Interviewer: What is the target here, and what does the binder look like before any swap?
The target sequence: MYHIQIALGDQIILAQLENNATSRDFIALLPLDIELSDYALTEKVTDLPVKLSTAGAPNGFDPGPGDITYYAPWGNLAIFYRDFSYSRGLINLGKITQGAEHLSFSGNKHARIEQIK
The starting nanobody: QVQLVESGGGVVQTGDSLMLSCTVSGHTFFSHRLGWFRQTPRKQREFVAAINGNGAIAIYGNSVKGRFTVSRDNAKNMVYLRMNSLKPEDTAVYFCAVGRLPLSLGEEPSDYDYWGQGTQVTVSS

Modelled complex:
């Protein structure tokens, strides 16, 4: 398991990521400064600067609140705060453990993502 | 309110190159995928190309792959479609579109929320 922090100014989100090829590539990009924007009132999204490995990934994933995912066809991070339908090409990276309520903002917000111990 | 304006269409000869532009205004352009579609009378809109918000990934329809290139300049809120080796079959109204569906392939018109009015490209024999 990897541990990360997502900082939205003074609001902190903590998460655990799975040890898979996609998650390892994501961790290797950290730290990241990104802009989170909302999609469909279900998830926050941002484009990553490079494609991540999809080695060993299932064909799709059925995401729910707190899931941290990667959409392989377009190379974006998607962090869910509500249920969404099964999506082909969606890869589970892990799950929020604390602070998911901080994702209920409107508009865009700057976030800093870092690996932590 | 998001507005899209295409420009750069015109009449050209077979084998020519042409560059279309799409100016996007009104919203946070940088985080949105932009797609190019084209349409002839009595046909459904055909997927041409799409590019993600930061420009790192582009995809192309089979009929244009290798001939067309999509790019974007987020500082100017513009997306470009460079069309090389044009054929009469490329004659169409070209539309740009912006979508908020990050979990879609972006190849269907229903994947896009906002559309421009289109620009005519005519390729003579």
């Amino acid at each position: 398991m990897y541990h990360i922090q997502i900082a939205l100014g003074d609001q902190i989100i903590l998460a655990q990521l799975e040890n898979n090829a996609t998650s390892r590539d994501f961790i290797a990009l950290l730290p990241l400064d990104i802009e989170l924007s909302d999609y469909a009132l279900t998830e926050k999204v941002t484009d990553l600067p490079v494609k991540l490995s999809t080695a060993g990934a299932p064909n799709g994933f059925d995401p729910g609140p707190g899931d941290i995912t990667y959409y392989a066809p377009w190379g974006n991070l998607a962090i869910f705060y509500r249920d969404f339908s099964y999506s082909r090409g969606l890869i589970n990276l892990g799950k929020i453990t604390q602070g998911a309520e901080h994702l209920s903002f409107s508009g865009n917000k700057h976030a800093r993502i870092e690996q932590i111990k | 309110q998001v507005q899209l304006v295409e420009s750069g269409g015109g009449v050209v000869q077979t084998g020519d190159s042409l560059m279309l532009s799409c100016t996007v205004s009104g919203h946070t352009f940088f985080s949105h995928r932009l797609g190019w579609f084209r349409q002839t009378p009595r046909k459904q809109r055909e997927f041409v190309a799409a590019i993600n918000g930061n420009g790192a990934i582009a995809i192309y329809g089979n009929s244009v792959k290798g001939r067309f290139t999509v790019s974007r300049d987020n500082a100017k809120n513009m997306v470009y479609l460079r069309m090389n080796s044009l054929k009469p079959e490329d004659t169409a109204v070209y539309f740009c579109a912006v979508g908020r569906l990050p979990l879609s392939l972006g190849e269907e018109p229903s994947d896009y929320d906002y559309w421009g009015q289109g620009t005519q490209v005519t390729v003579s024999s």

Designer: The target is a cyclophilin from Oceanospirillum sediminis, possibly just one domain of it. Cyclophilins are enzymes that help proline-containing peptide bonds change shape. The binder is a single-domain antibody, numbered straight along its chain. The structures are computed, and every shift in binding is a prediction, not a measurement.

Interviewer: Where does the starting design sit on it?

Designer: Around the target's W74. The binder's R33 in CDR1 and A50, N52, I57 and I59 in CDR2 all lie against that tryptophan, while N54 reaches the target's D47 and L48. In CDR3, L103 rests among Y71, F80 and F84, P102 touches Y39 and V45, and the backbones of S104 and L105 hydrogen-bond to W74.

Interviewer: Take CDR2 first. How does N52→W alter the way the binder recognises the target?

Designer: Recognition is predicted to worsen greatly, so the starting design stays the running best. N52 lies against W74, and its side chain hydrogen-bonds to that residue's backbone. With W52 the model finds no placement it can trust. Probably the much larger side chain crowds a spot that suits a small polar one.

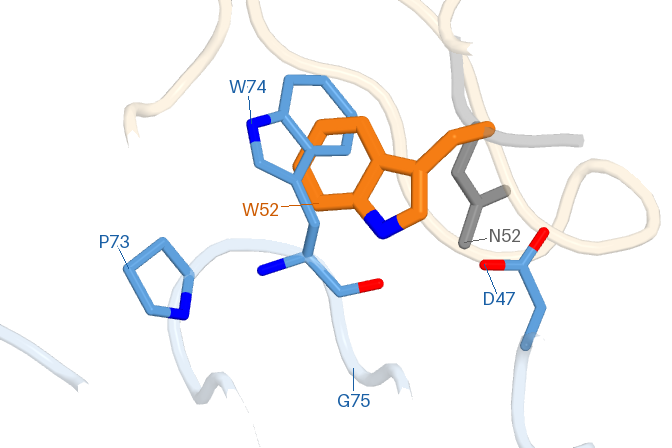
N52→W near the target's D47, P73, W74 and G75, with the old side chain in gray, the new one in orange and the target's residues in blue. Only one of the repeated predictions is pictured each time, with dashes for its possible hydrogen bonds; some don't hold up in repeat predictions, and the text doesn't count them.

Interviewer: I'd be much obliged if you could tell me whether P102→L with L103→Y, both in CDR3, improves the affinity of this binder for the target.

Designer: Yes, predicted affinity improves, and this design becomes the running best. L102 keeps touching Y39 and adds a backbone hydrogen bond to it, though it gives up V45. Y103 still meets Y71 and F84, leaves F80, and gains Y39 and a hydrogen bond to E43. A likely reason is that tyrosine pairs an aromatic ring with a polar group, but the two swaps aren't separated.

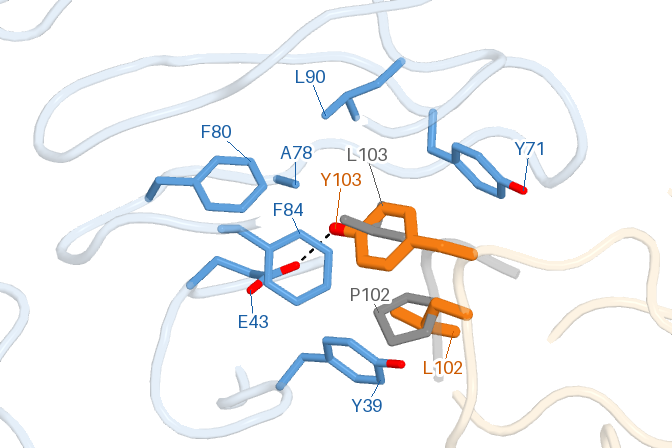
P102→L and L103→Y beside the target's Y39, E43, Y71, A78, F80, F84 and L90.

Interviewer: Does F30→E in CDR1, together with N54→H in CDR2, make the binder–target association less stable?

Designer: Yes, it is predicted to become less stable, so the running best stays. N54 holds D47 by a backbone hydrogen bond and L48's backbone through its side chain. H54 has neither bond and rests on L48 and P49 instead. F30 only grazes N108, whereas E30 sits near the target's E35, where two negative charges probably repel. Either swap could be responsible.

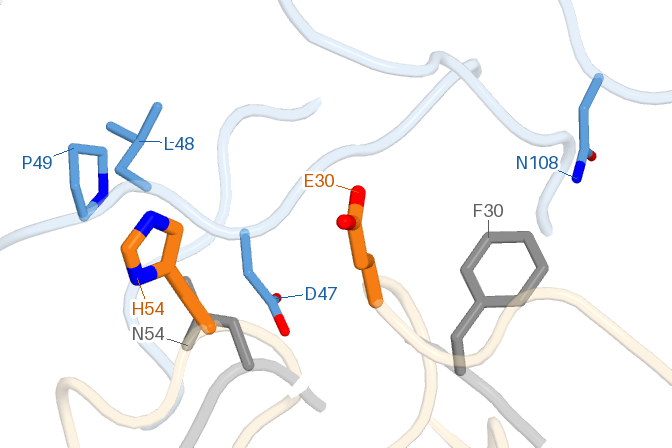
F30→E and N54→H, with the target's D47, L48, P49 and N108.

Interviewer: How does N54→F, paired with Y103→F, alter the way the binder recognises the target?

Designer: Predicted recognition worsens greatly, and the running best is kept. N54 bonds to D47 and L48, and Y103 to E43. The model can't place the variant with confidence. Phenylalanine's side chain can't hydrogen-bond, so the side-chain bonds to L48 and E43 would both go, which may be the trouble. The pair doesn't show which loss matters more.

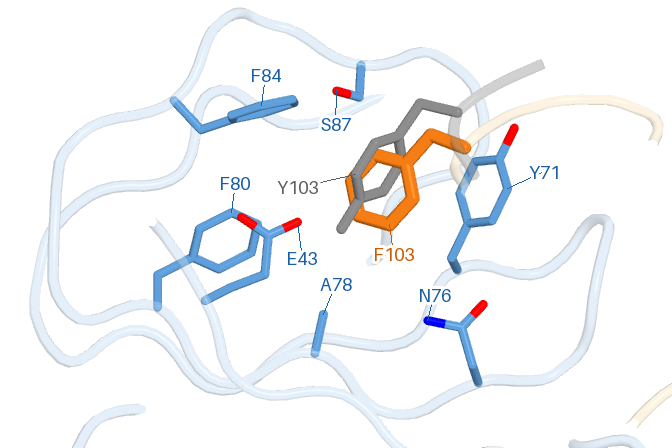
Y103→F, with the target's E43, Y71, N76, A78, F80, F84 and S87.

Interviewer: I'd be much obliged if you could tell me whether R100→F with G106→V, in CDR3, improves affinity.

Designer: No, predicted affinity is steady, and the running best stays. Residue 100 merely brushes Y39 before and after. V106 settles against P73 and W74, which G106 hardly reached. Elsewhere, R33 gains a hydrogen bond to N76 and S104 one to W74, while N52, G53 and N54 lose theirs to W74, D47 and L48. Those gains and losses may roughly cancel.

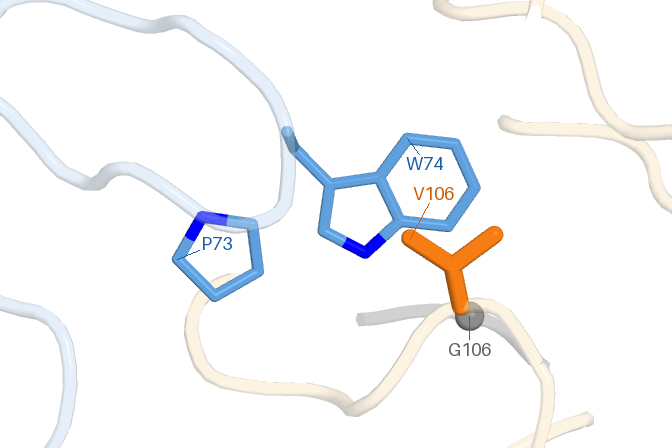
G106→V beside the target's P73 and W74.

Interviewer: Does I57→F in CDR2, along with L105→V in CDR3, make the association less stable?

Designer: Yes, much less stable by prediction, so the running best is unchanged. I57 lies on K51 and W74, and L105 makes a backbone hydrogen bond to W74. No reliable placement emerges for the variant. A ring at 57 may be too bulky, but the design can't tell that apart from the effect of V105.

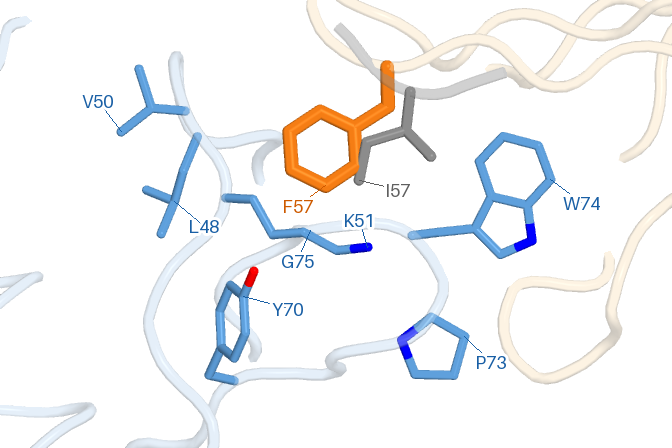
I57→F among the target's L48, V50, K51, Y70, P73, W74 and G75.

Interviewer: And I57→V by itself: how does it alter the way the binder recognises the target?

Designer: Predicted recognition is essentially unchanged, and the running best stays. V57 still covers K51 and W74, just as I57 does. Both side chains are compact and greasy, which probably explains why one can stand in for the other.

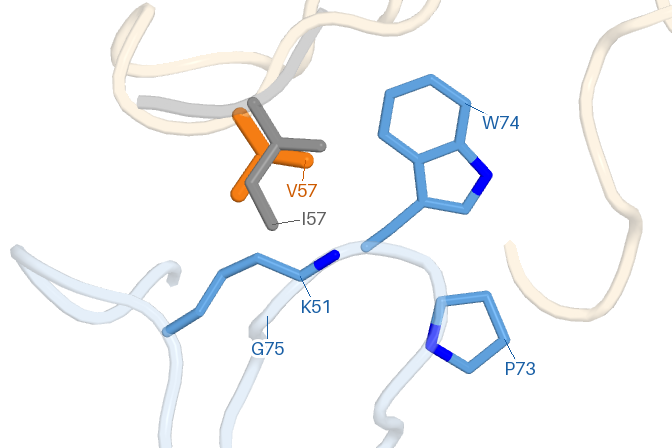
I57→V with the target's K51, P73, W74 and G75.

Interviewer: I'd be much obliged if you could tell me whether L102→M in CDR3 improves affinity.

Designer: No, affinity is predicted to hold steady, so L102 remains in the running best. M102 keeps both the contact with Y39 and the backbone hydrogen bond to it, and also touches V45 and N76. The two side chains are similar in size and greasiness, which fits the result, though the extra contacts bring no visible benefit.

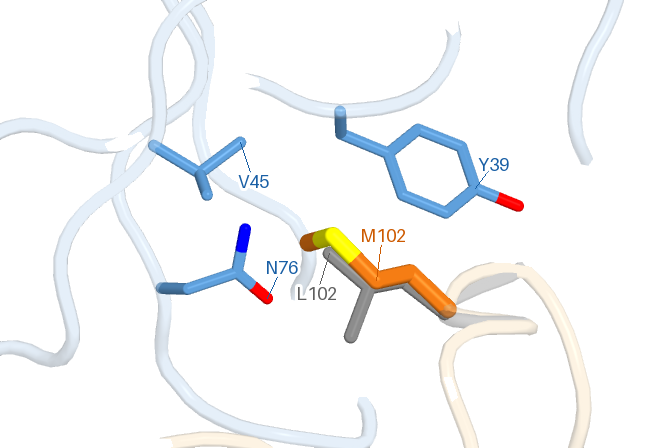
L102→M near the target's Y39, V45 and N76.

Interviewer: Does L101→W with Y103→W, again in CDR3, make the association less stable?

Designer: Yes, the prediction is a less stable association, and the running best stays. Residue 101 only skims Y39 either way. Y103 touches Y39, E43, Y71 and F84, with a hydrogen bond to E43, whereas W103 keeps only Y39 and F84. Losing that polar link probably hurts, although W101 may contribute.

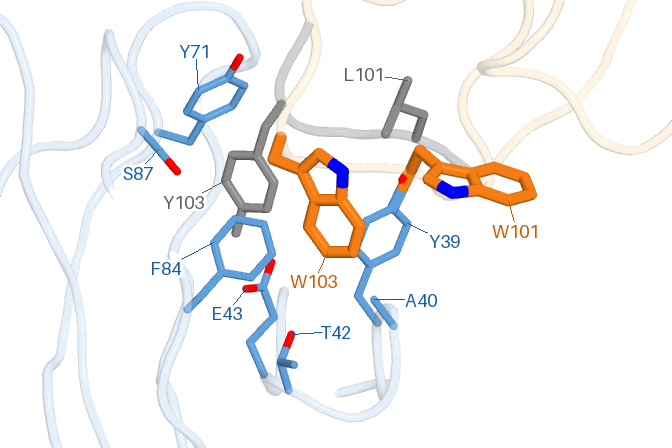
L101→W and Y103→W, with the target's Y39, A40, T42, E43, Y71, F84 and S87.

Interviewer: How does N54→Q, combined with L102→K, alter the way the binder recognises the target?

Designer: Recognition is predicted to worsen greatly; the running best stands. N54 holds D47 and L48, and L102 lies on Y39. The variant gets no dependable placement. K102 puts a charge where a greasy side chain sits, which may be unfavourable, but Q54 could equally be at fault.

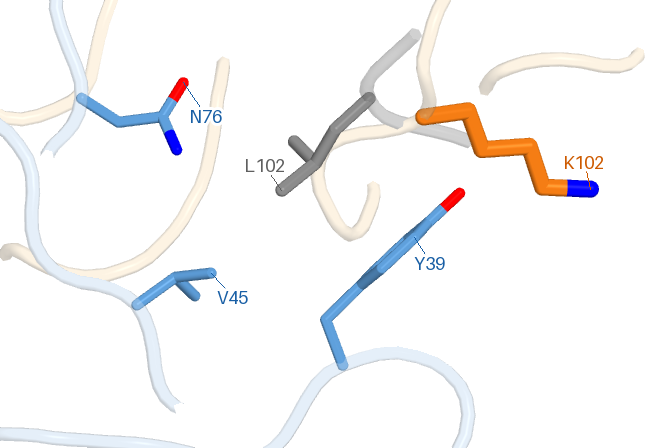
L102→K beside the target's Y39, V45 and N76.

Interviewer: I'd be much obliged if you could tell me whether S31→G in CDR1 with S104→L in CDR3 improves affinity.

Designer: No, predicted affinity drops, and the running best stays. Residue 31 scarcely meets D47 with either side chain. S104 makes backbone hydrogen bonds to Y71 and W74, while L104 keeps only the one to W74. Leucine's bulk may push the backbone away from Y71, though S31→G isn't ruled out.

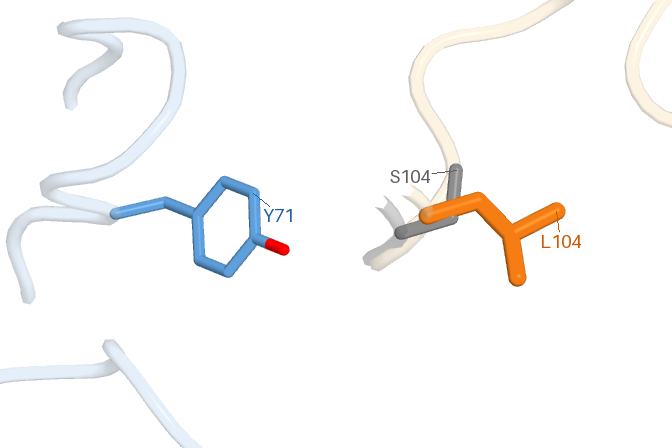
S104→L close to the target's Y71.

Interviewer: Does L101→K in CDR3 make the association less stable?

Designer: No, it is predicted to become more stable, and K101 joins the running best. The contacts don't explain why: L101 and K101 both make only a glancing touch on Y39. Perhaps a charged side chain simply suits a lightly covered position better than a greasy one.

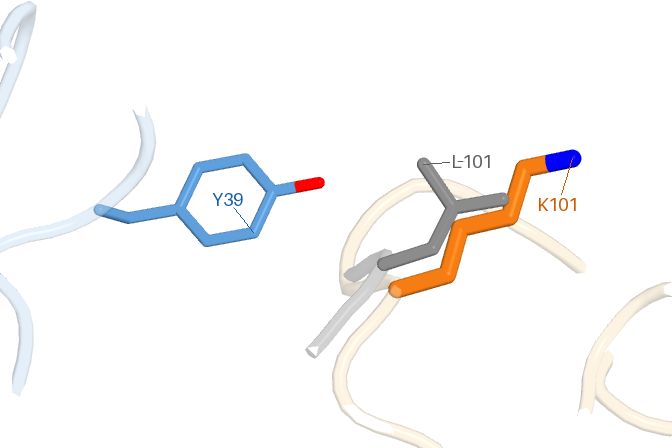
L101→K near the target's Y39.

Interviewer: With K101 in place, how does I57→V alter the way the binder recognises the target?

Designer: Predicted recognition is again about the same, so I57 stays in the running best. V57 keeps to K51 and W74, as it did before K101 arrived. The slightly smaller greasy side chain still seems to be enough.

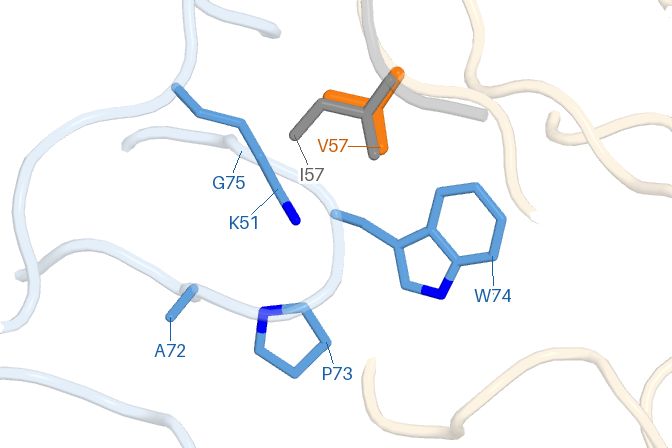
I57→V in the K101 background, with the target's K51, A72, P73, W74 and G75.

Interviewer: I'd be much obliged if you could tell me whether G99→L with L105→F, both in CDR3, improves affinity.

Designer: Yes, predicted affinity improves, and the pair enters the running best. L105 touches P73 and makes a backbone hydrogen bond to W74. F105 gives up that bond but covers P73 and R88, probably helped by its larger, aromatic surface. L99 lightly meets W74, where G99 had no steady contact. R33 also gains a hydrogen bond to N76, and Y103 a contact with S87. Credit can't be divided between the swaps.

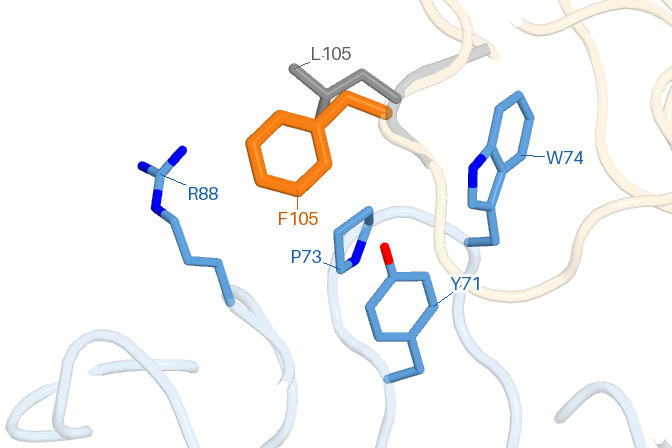
L105→F beside the target's Y71, P73, W74 and R88.

Interviewer: Does N54→G in CDR2, with G106→V in CDR3, make the association less stable?

Designer: Yes, far less stable by prediction, and the running best holds. N54 touches D47 and hydrogen-bonds to L48's backbone through its side chain; G106 only grazes W74. The model reaches no firm placement. Glycine has no side chain to make N54's contacts, a plausible cause, especially as V106 was tolerated earlier alongside F100. Still, this pair isn't separated.

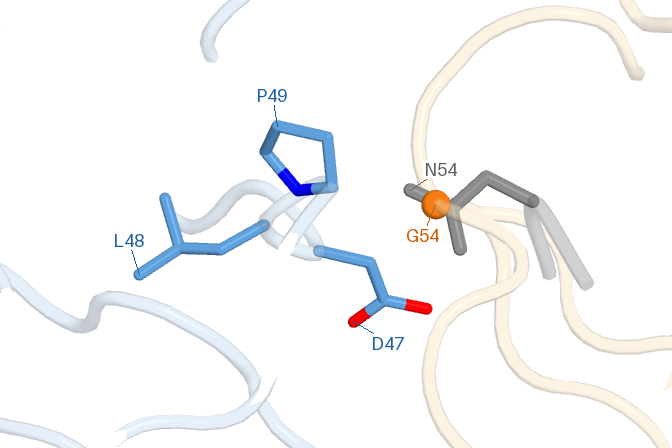
N54→G with the target's D47, L48 and P49.

Interviewer: How does R100→S in CDR3 alter the way the binder recognises the target?

Designer: Recognition is predicted to stay about the same, and the running best keeps R100. Both side chains barely reach Y39, so there is probably little to lose. Nearby, L99 now rests more fully on W74, without a clear gain.

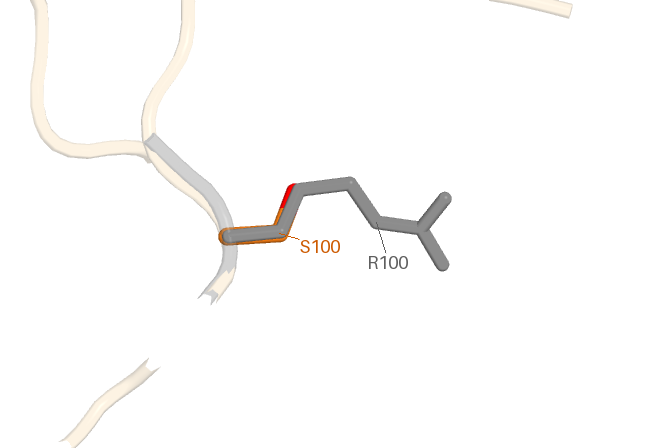
R100→S, with no target residue close enough to be drawn.

Interviewer: I'd be much obliged if you could tell me whether R33→P in CDR1 improves affinity.

Designer: No, predicted affinity drops greatly, so R33 stays in the running best. P33 still touches W74, and L99 presses closer to it, but the hydrogen bond from R33 to N76 is gone. Proline's side chain can't replace it, which may be part of the cause; the contacts don't account for so large a drop.

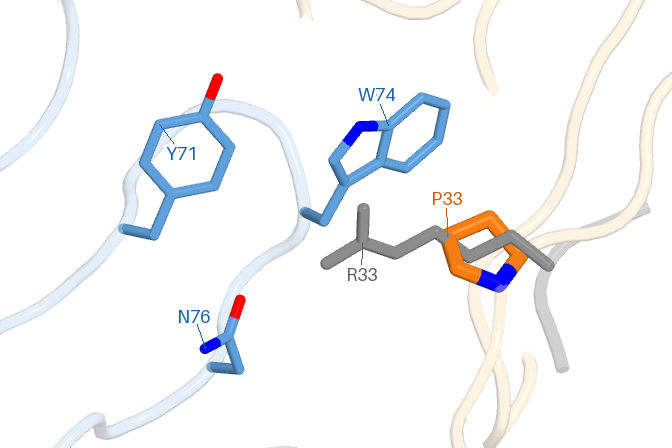
R33→P near the target's Y71, W74 and N76.

Interviewer: Does Y103→W with Y112→M, in CDR3, make the association less stable?

Designer: Yes, much less stable by prediction, and the running best is unchanged. The contacts don't explain it. W103 keeps the hydrogen bond to E43 and adds A78, F80 and L90, losing only S87. M112 loses a faint touch on W74, which seems minor. More contact doesn't guarantee a better prediction.

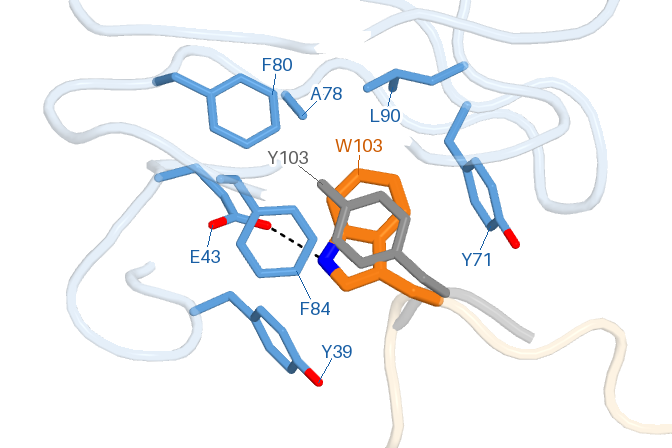
Y103→W among the target's Y39, E43, Y71, A78, F80, F84 and L90.

Interviewer: So which design comes out on top?

Designer: The one carrying G99→L, L101→K, P102→L, L103→Y and L105→F. It is predicted to bind far better than the start, with a confidently modelled interface.
The final sequence: QVQLVESGGGVVQTGDSLMLSCTVSGHTFFSHRLGWFRQTPRKQREFVAAINGNGAIAIYGNSVKGRFTVSRDNAKNMVYLRMNSLKPEDTAVYFCAVLRKLYSFGEEPSDYDYWGQGTQVTVSS

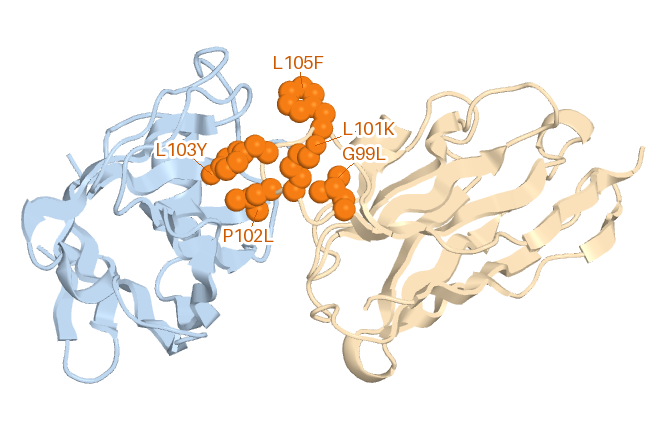
The whole final complex, with the target in pale blue, the binder in pale orange and the side chains that differ from the start as orange spheres.

Interviewer: What, then, does this target want from a binder?

Designer: The predictions favor close cover around W74, polar anchors beside it and an aromatic residue near Y71.

At W74, they favor keeping R33 over proline, and a small polar N52 over bulky tryptophan. Position 57 wants a compact greasy side chain: isoleucine and valine serve equally, while phenylalanine failed alongside V105. A50 and I59 also line W74 but go untested.

At D47 and L48, N54 looks hard to replace. Histidine, phenylalanine, glutamine and glycine all lose out, though each came with another swap.

In CDR3, Y103 is favored for its ring and its bond to E43. Phenylalanine and tryptophan there fared worse, always in company. Position 102 accepts leucine or methionine, and lysine is doubtful. S104 is best kept, with some doubt, since leucine was tried only alongside G31. F105 suits P73 and R88, but its gain is shared with L99.

Position 101 favors lysine over leucine for reasons the contacts don't show, and position 100 is forgiving. The main things to avoid are bulk at 52, proline at 33 and the loss of the polar links to L48 and E43.